The target is dihydroneopterin aldolase from a Saprospiraceae bacterium: MNARVGIENAEFFSFHGYYPEERKSGHVFLVTAWVELGYSNKKDQVLSNTVNYENIFRISKEEMEIPRILLETVASDILIRLKTEFPEIRNGFVRIQKQAPQLGGKVESSFVEMTL

The starting design is a 64-residue minibinder: MKKKLTEREKERLKRYVRRRQIPLDFFENLLENGDPEDPEIEAFVIKQIAEIKEEIKKALEKLQ

Folding the sequences together gives this model.
Amino acid sequence: MNARVGIENAEFFSFHGYYPEERKSGHVFLVTAWVELGYSNKKDQVLSNTVNYENIFRISKEEMEIPRILLETVASDILIRLKTEFPEIRNGFVRIQKQAPQLGGKVESSFVEMTL
Amino acid sequence: MKKKLTEREKERLKRYVRRRQIPLDFFENLLENGDPEDPEIEAFVIKQIAEIKEEIKKALEKLQ
Repeated sequence: MNARVGIENAEFFSFHGYYPEERKSGHVFLVTAWVELGYSNKKDQVLSNTVNYENIFRISKEEMEIPRILLETVASDILIRLKTEFPEIRNGFVRIQKQAPQLGGKVESSFVEMTL
Repeated sequence: MKKKLTEREKERLKRYVRRRQIPLDFFENLLENGDPEDPEIEAFVIKQIAEIKEEIKKALEKLQ
């Protein structure tokens, strides 16, 4: 049995971007991130190093605060940190959306998604 | 004292400080160059600098 724990559409104002002008102005991004854990009804005891949504939000926030050229780098670093800090996770997912991207047309968001 | 740290925990805090320094340097350089132009975004950057400095200060105090 697997349990999924995560955050959905956490909003960050961050300075990611391929072009230097993008990294000077900042943009609104949304982060969705979750992990999968093994779960057993017979384990009401506290599990050390158990990931929760507070840890997922903290790691996401810290990585979103480091400006990057590629959103893939941010997503990768979030997942790597989650796996490193919480080796018990079985799977993980991160989506980073850039709201209202300047692509030459009306686009609500662009995104990257990454899985462990 | 209830805040005695293992060597592993000290190394983790040192890496945390180094990684928090990255956005601090970025934001301070941004302001030094007269960016961002939008006053509301500039105010956000100033606030971020203050918060990151406080985070680093607290982490360094734990290492003492």

The site on the target has an aromatic side, formed by Phe13 and Phe15 with Lys24 nearby, and a charged side around Glu62, Glu63, Glu65 and Asp77, bordered by Ile66 and Pro67. The binder meets it with two helices. The first supplies Arg19, Arg20, Pro23, Phe26, Phe27 and Leu30, and the second Ile41, Phe44 and Gln48.

Every structure and binding effect here is a computed estimate, and none has been measured. Each design mutates the template, meaning the best design so far, and is compared with it.

Does binding get better or worse with Arg19Lys, Phe26Tyr and Leu30Phe?

Prediction: Much worse, most likely. In the template, Arg19 forms salt bridges with target Glu63 and Asp77, Phe26 rests on target Phe15 and Pro67, and Leu30 touches target Phe15 and Lys24. The mutant has no reliable placement, and the blame cannot be divided among the mutations.

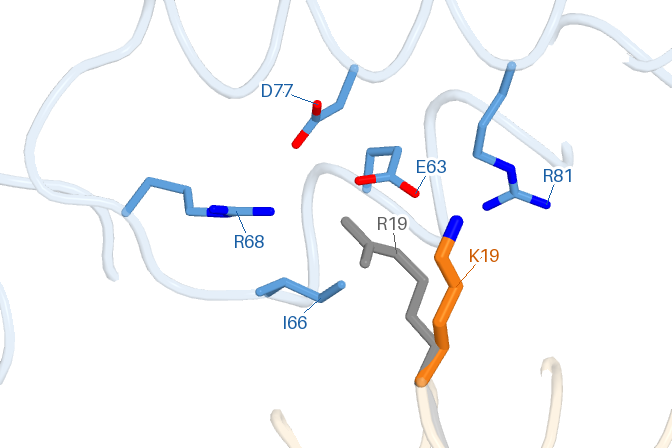
Arg19Lys, overlaid on the template's pose near target Glu63 and Asp77, with the old side chain gray, the new one orange and target residues blue. Throughout, dashed lines are the polar contacts of just the one model drawn; the text follows the consensus of the predictions, so the two can differ.

Is binding impaired by Leu24Val, Phe27Tyr and Glu40Arg?

Prediction: No, it is enhanced. Tyr27 lies against target Phe15 just as Phe27 did, while positions 24 and 40 make no lasting contact before or after. Elsewhere, binder Tyr16 gains a hydrogen bond to target Glu62, although binder Glu55 also approaches that like charge. No single mutation can take the credit, and all three enter the template.

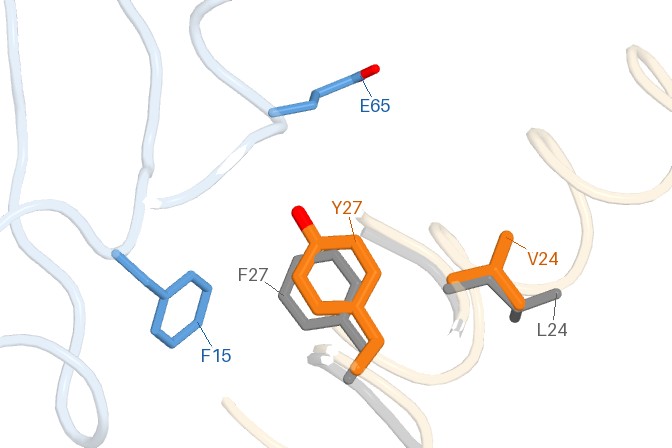
Phe27Tyr and Leu24Val, with target Phe15 and Glu65.

How would Arg20Leu change the binder's engagement with the target?

Prediction: It weakens engagement sharply. Arg20 packs against target Glu62 and forms a salt bridge with target Glu65. With leucine, the binder finds no dependable pose. A long, positive side chain probably suits this acidic spot, even with target Lys61 close by, and leucine offers neither the reach nor the charge.

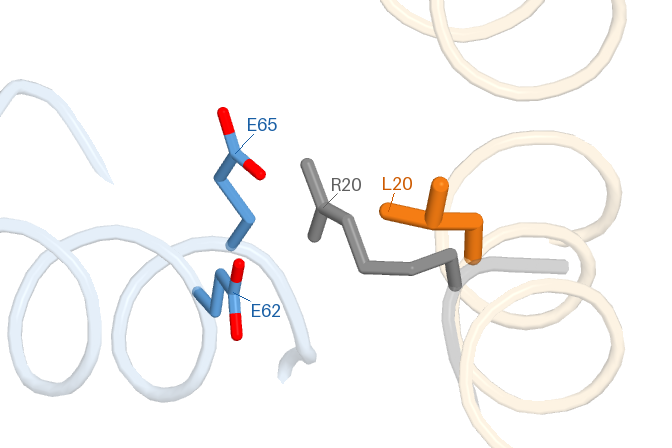
Arg20Leu, with target Glu62 and Glu65.

What's the likely effect of Arg19Ala, Arg20Tyr and Gln48Tyr?

Prediction: Likely a large loss in binding. These mutations remove both arginines that pair with the target's acids, along with the glutamine that hydrogen-bonds to target Glu65. No trustworthy pose emerges, plausibly because so much of the polar interface goes at once.

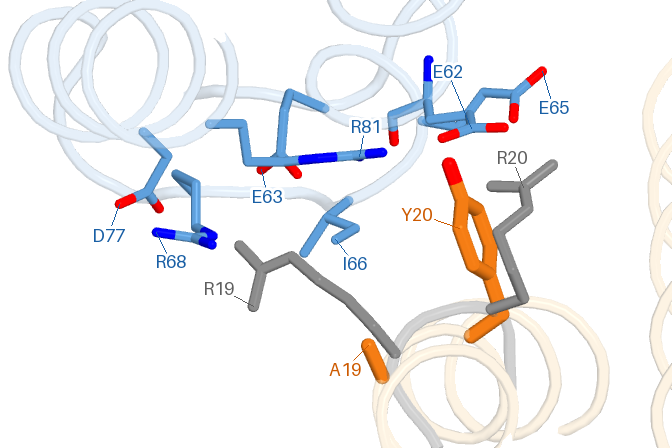
Arg20Tyr and Arg19Ala, overlaid on the template's pose near target Glu62, Glu63, Glu65 and Asp77.

Does binding get worse or better with Arg19Gln, Pro23His and Leu30Trp?

Prediction: Far worse, most likely. Glutamine cannot form Arg19's salt bridges, histidine replaces a compact proline lying against target Glu65, and tryptophan adds considerable bulk beside target Phe15 and Lys24. Any of these could be responsible, and the modelled pose is too uncertain to say which.

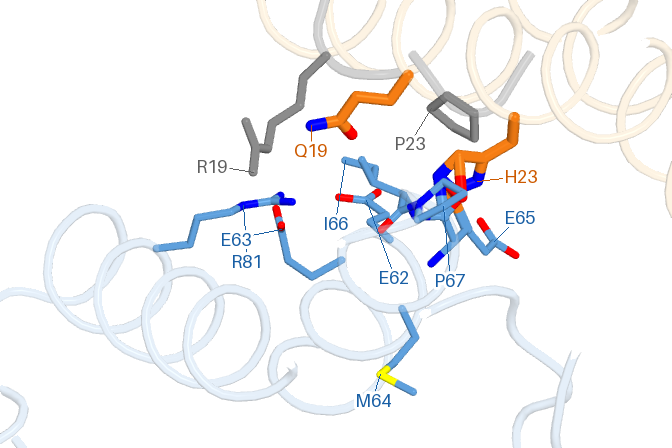
Arg19Gln and Pro23His, with target Glu63, Glu65, Ile66 and Arg81.

Is binding impaired by Leu30Phe alone?

Prediction: Yes, severely. Leucine touches target Phe15 and Lys24, whereas phenylalanine keeps Phe15 and trades Lys24 for target Phe13 and Ser25. New contacts form on the binder's second helix, but Tyr16 loses its hydrogen bond to target Glu62, Arg20 its packing there, and Arg19 its salt bridge with target Asp77. The larger ring seems to shift the binder at the expense of the charged side.

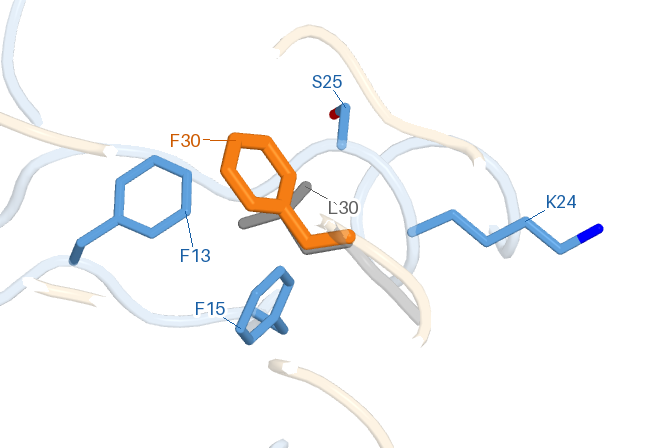
Leu30Phe, with the template overlaid on the new pose beside target Phe13, Phe15, Lys24 and Ser25.

How would Leu30Gln, Phe44Leu and Val45Phe change engagement?

Prediction: They weaken it. Gln30 gives up target Phe15 and only grazes target Lys24. Leu44 still reaches both target phenylalanines, and Phe45 presses on Phe15, which valine merely brushed. Binder Asp35 gains a salt bridge with target Lys24, but Phe26 comes off target Phe15, and Pro23 and Gln48 lose their contacts with target Glu65. The gains apparently fail to cover the losses.

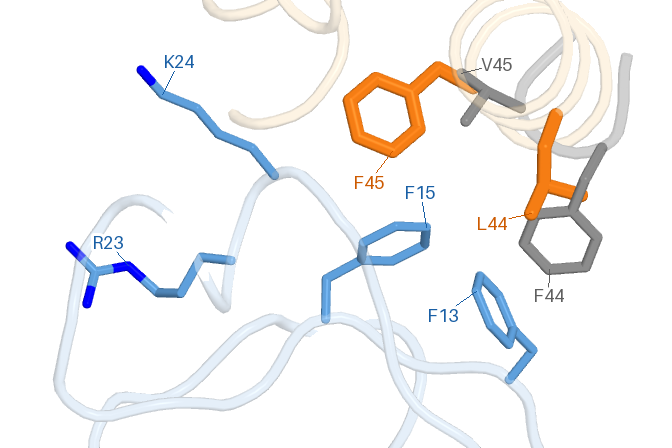
Phe44Leu and Val45Phe, with target Phe13, Phe15, Arg23 and Lys24.

What's the likely effect of Tyr27Ile?

Prediction: Likely a gain in binding. Isoleucine sits against target Phe15 as tyrosine did, so this contact needs no aromatic ring. Binder Ile41 and Phe44 let go of Phe15, and Gln48 switches from hydrogen-bonding with target Glu65 to packing against it. A compact hydrophobic group may fit more comfortably, though the contacts do not clearly explain the gain. Ile27 joins the template.

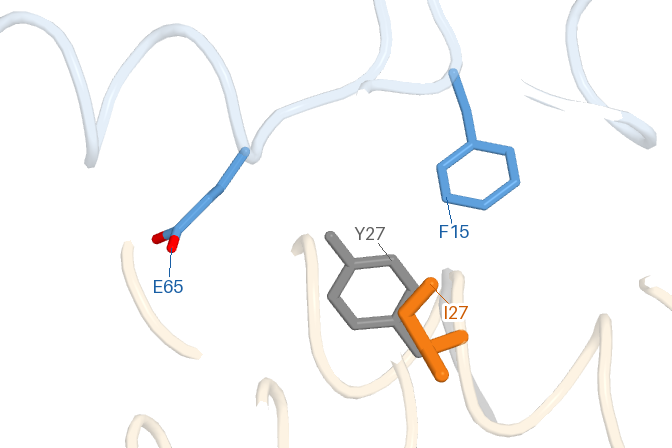
Tyr27Ile, with target Phe15 and Glu65.

Does binding improve or decline with Phe26His, Ile41Val and Ile52Gln?

Prediction: It declines steeply, most likely. Phe26, which spans target Phe15 and Pro67, becomes more polar. Ile41, on target Phe13, gets shorter, and Ile52, at the fringe of target Glu65, becomes an amide. All three reduce hydrophobic surface, which may be why the binder has no convincing pose.

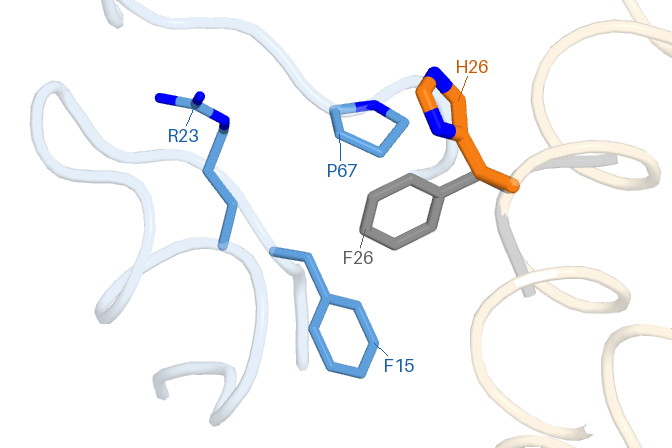
Phe26His, overlaid on the template's pose near target Phe15, Arg23 and Pro67.

Do Pro23Ala, Gln48Asn and Glu51His impair binding?

Prediction: Yes, heavily. Pro23 and Gln48 both lean on target Glu65, while Glu51 has no stable partner. The design shrinks both of these side chains on Glu65, a possible reason why it cannot be placed with confidence.

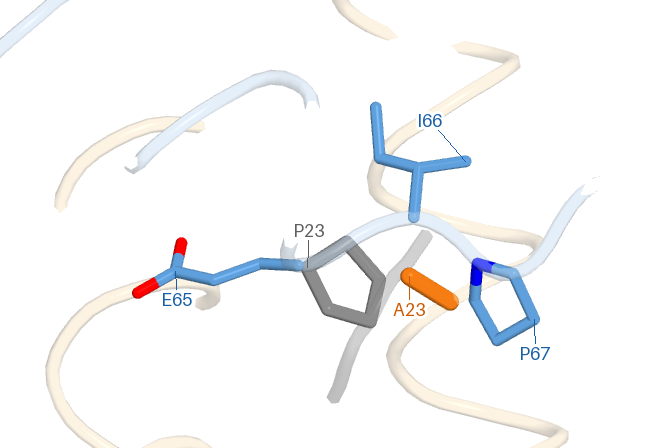
Pro23Ala, with target Glu65, Ile66 and Pro67.

How would Phe44Thr change engagement with the target?

Prediction: It weakens engagement. Phe44 packs against target Phe13, and the small, polar threonine makes no lasting contact. Binder Pro36 picks up target Phe15 and Gln48 regains its hydrogen bond to target Glu65, but these do not compensate. Position 44 seems to need enough hydrophobic bulk to reach Phe13.

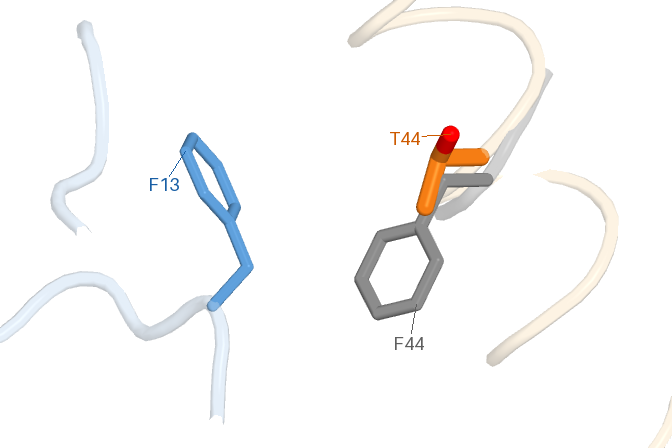
Phe44Thr, with target Phe13.

What's the likely effect of Arg19Lys, Ile27Tyr and Glu51His?

Prediction: Likely a loss in binding. Lys19 keeps the salt bridge with target Glu63 and the packing on target Ile66, but drops target Asp77. His51, like the glutamate before it, has no steady partner. With Tyr27 back on target Phe15, binder Ile41 and Phe44 return there too, and Gln48 stops packing against target Glu65. Undoing Tyr27Ile could account for the decline, though that change is not isolated here.

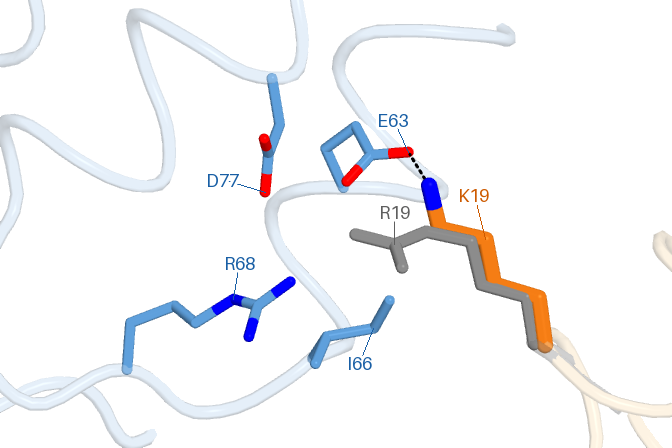
Arg19Lys, with target Glu63, Ile66, Arg68 and Asp77.

Does binding get better or worse with Ile27Tyr, Glu51His and Ile52Gln?

Prediction: Far worse, most likely. Tyr27 keeps target Phe15, His51 skims target Lys61 and Glu65, and Gln52 forms a hydrogen bond to Glu65, which isoleucine hardly reached. Binder Arg20 and Ile22 move onto target Ile66, while Pro23 leaves target Glu65. The contacts suggest a rearrangement but do not explain so large a drop.

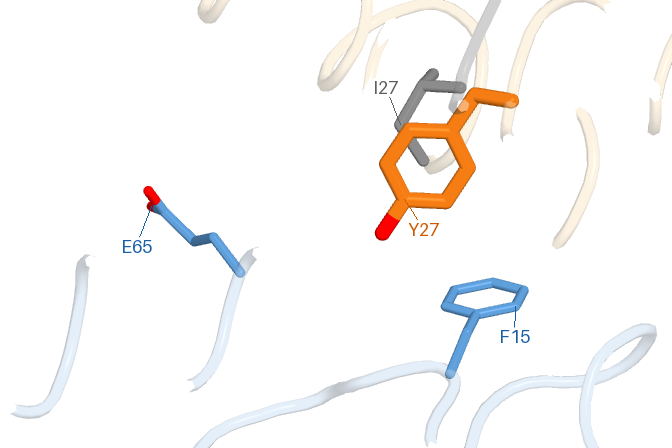
Ile27Tyr, with target Phe15 and Glu65.

Is binding impaired by Arg19Lys, Asp35Glu and Ile41Val?

Prediction: No, it is roughly preserved. Lys19 again holds target Glu63 and Ile66 without Asp77, and Val41 maintains the contact with target Phe13. In the binder's loop, the longer Glu35 forms a salt bridge with target Lys24, which aspartate scarcely touched. These changes may each be mild, or they may cancel out. The template stays as it is.

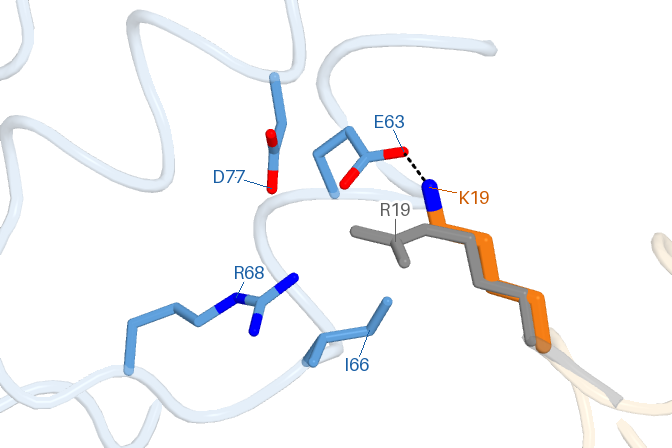
Arg19Lys, with target Glu63, Ile66, Arg68 and Asp77.

How would Arg19Tyr change the binder's engagement?

Prediction: It leaves engagement about the same. Tyrosine gives up both salt bridges, but it hydrogen-bonds to target Glu63 and packs against Glu63 and Ile66. It also removes a positive charge from the neighbourhood of target Arg68 and Arg81, which may offset the loss. Reach and a hydrogen-bond donor appear to be enough here. The template keeps arginine.

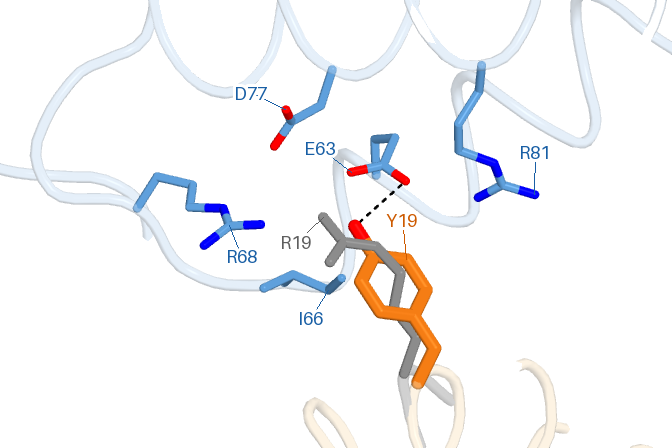
Arg19Tyr, with target Glu63, Ile66, Arg68, Asp77 and Arg81.

What's the likely effect of Ile41Val, Phe44Thr and Gln48Asn?

Prediction: Likely a large loss in binding. Val41 still touches target Phe13, but Thr44 loses that partner and Asn48 loses target Glu65. Binder Ile27 also slips off target Phe15. The drop exceeds that of Phe44Thr alone, so shortening the other side chains on the second helix probably adds to the cost.

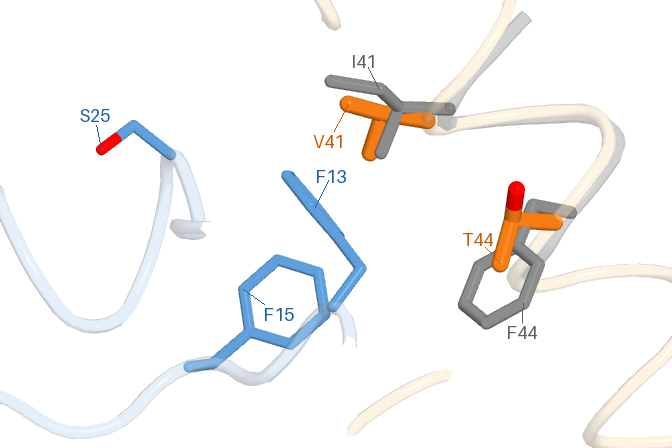
Ile41Val and Phe44Thr, with target Phe13, Phe15 and Ser25.

Does binding to the target get worse or better with Gln48Asn by itself?

Prediction: Much worse, most likely. Gln48 rests against target Glu65, and with asparagine no credible pose is found. The amide is retained and the side chain is just one carbon shorter, which suggests that reach matters at this position.

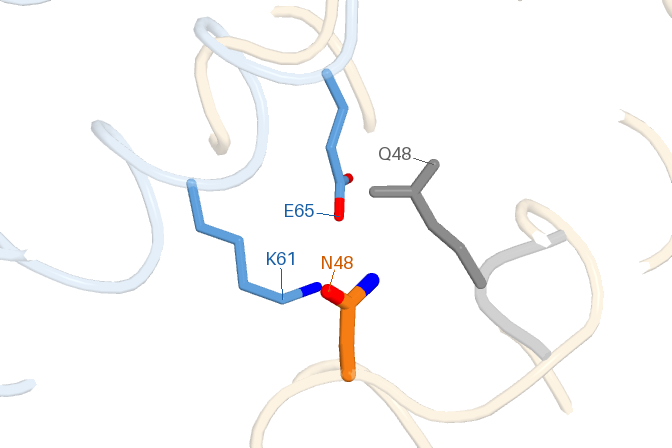
Gln48Asn, overlaid on the template's pose near target Lys61 and Glu65.

Is binding impaired by Phe26His, Ile27Tyr and Glu51His?

Prediction: Yes, it is impaired. His26 preserves phenylalanine's contacts with target Phe15 and Pro67 and adds a hydrogen bond to the backbone of target Arg23. Tyr27 stays on target Phe15, His51 just brushes target Lys61, and Gln48 reverts from packing to hydrogen-bonding with target Glu65. The return of Tyr27 is again a suspect, so the cost of His26 remains unknown.

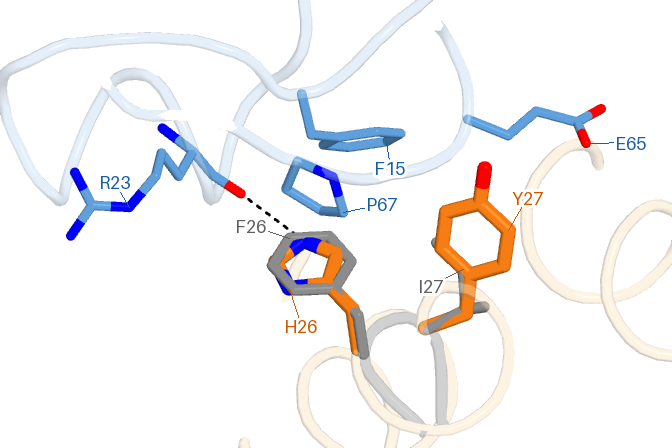
Phe26His and Ile27Tyr, with target Phe15, Arg23, Glu65 and Pro67.

The best design overall is the template produced by Tyr27Ile: MKKKLTEREKERLKRYVRRRQIPVDFIENLLENGDPEDPRIEAFVIKQIAEIKEEIKKALEKLQ

It differs from the start by Leu24Val, Phe27Ile and Glu40Arg. Its predicted binding is far better than the starting design's, and its interface is modelled with confidence.

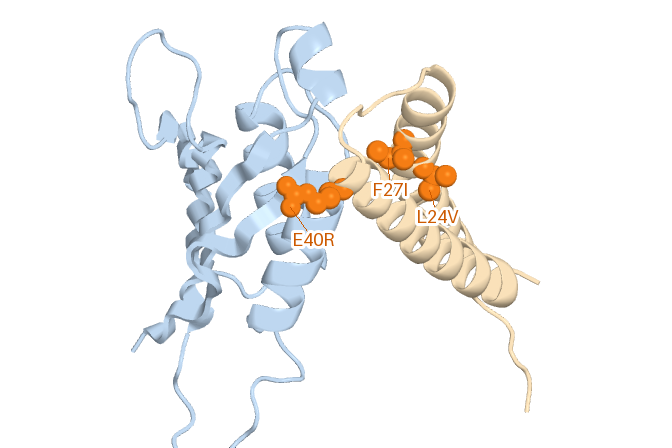
The final complex, with the target pale blue, the binder pale orange and the side chains that differ from the start as orange spheres.

On the aromatic side, the predictions favor hydrophobic side chains of the right size. Binder Phe26, Ile27, Leu30 and Val45 gather around target Phe15, while Ile41 and Phe44 cover target Phe13. Isoleucine is preferred to tyrosine at position 27, leucine to phenylalanine at 30, and phenylalanine to threonine at 44.

On the charged side, they favor long polar side chains. Binder Arg20 and Gln48 meet target Glu65, supported by Pro23, and Tyr16 hydrogen-bonds to target Glu62. Position 19 is more flexible, with arginine and tyrosine serving about equally against target Glu63 and Ile66.

The changes to avoid, by these predictions, are swapping Arg20 for leucine, shortening Gln48, enlarging Leu30 and stripping the bulk from Phe44. An extra hydrogen bond or salt bridge is no guarantee of a gain, especially if the binder gives up established contacts elsewhere.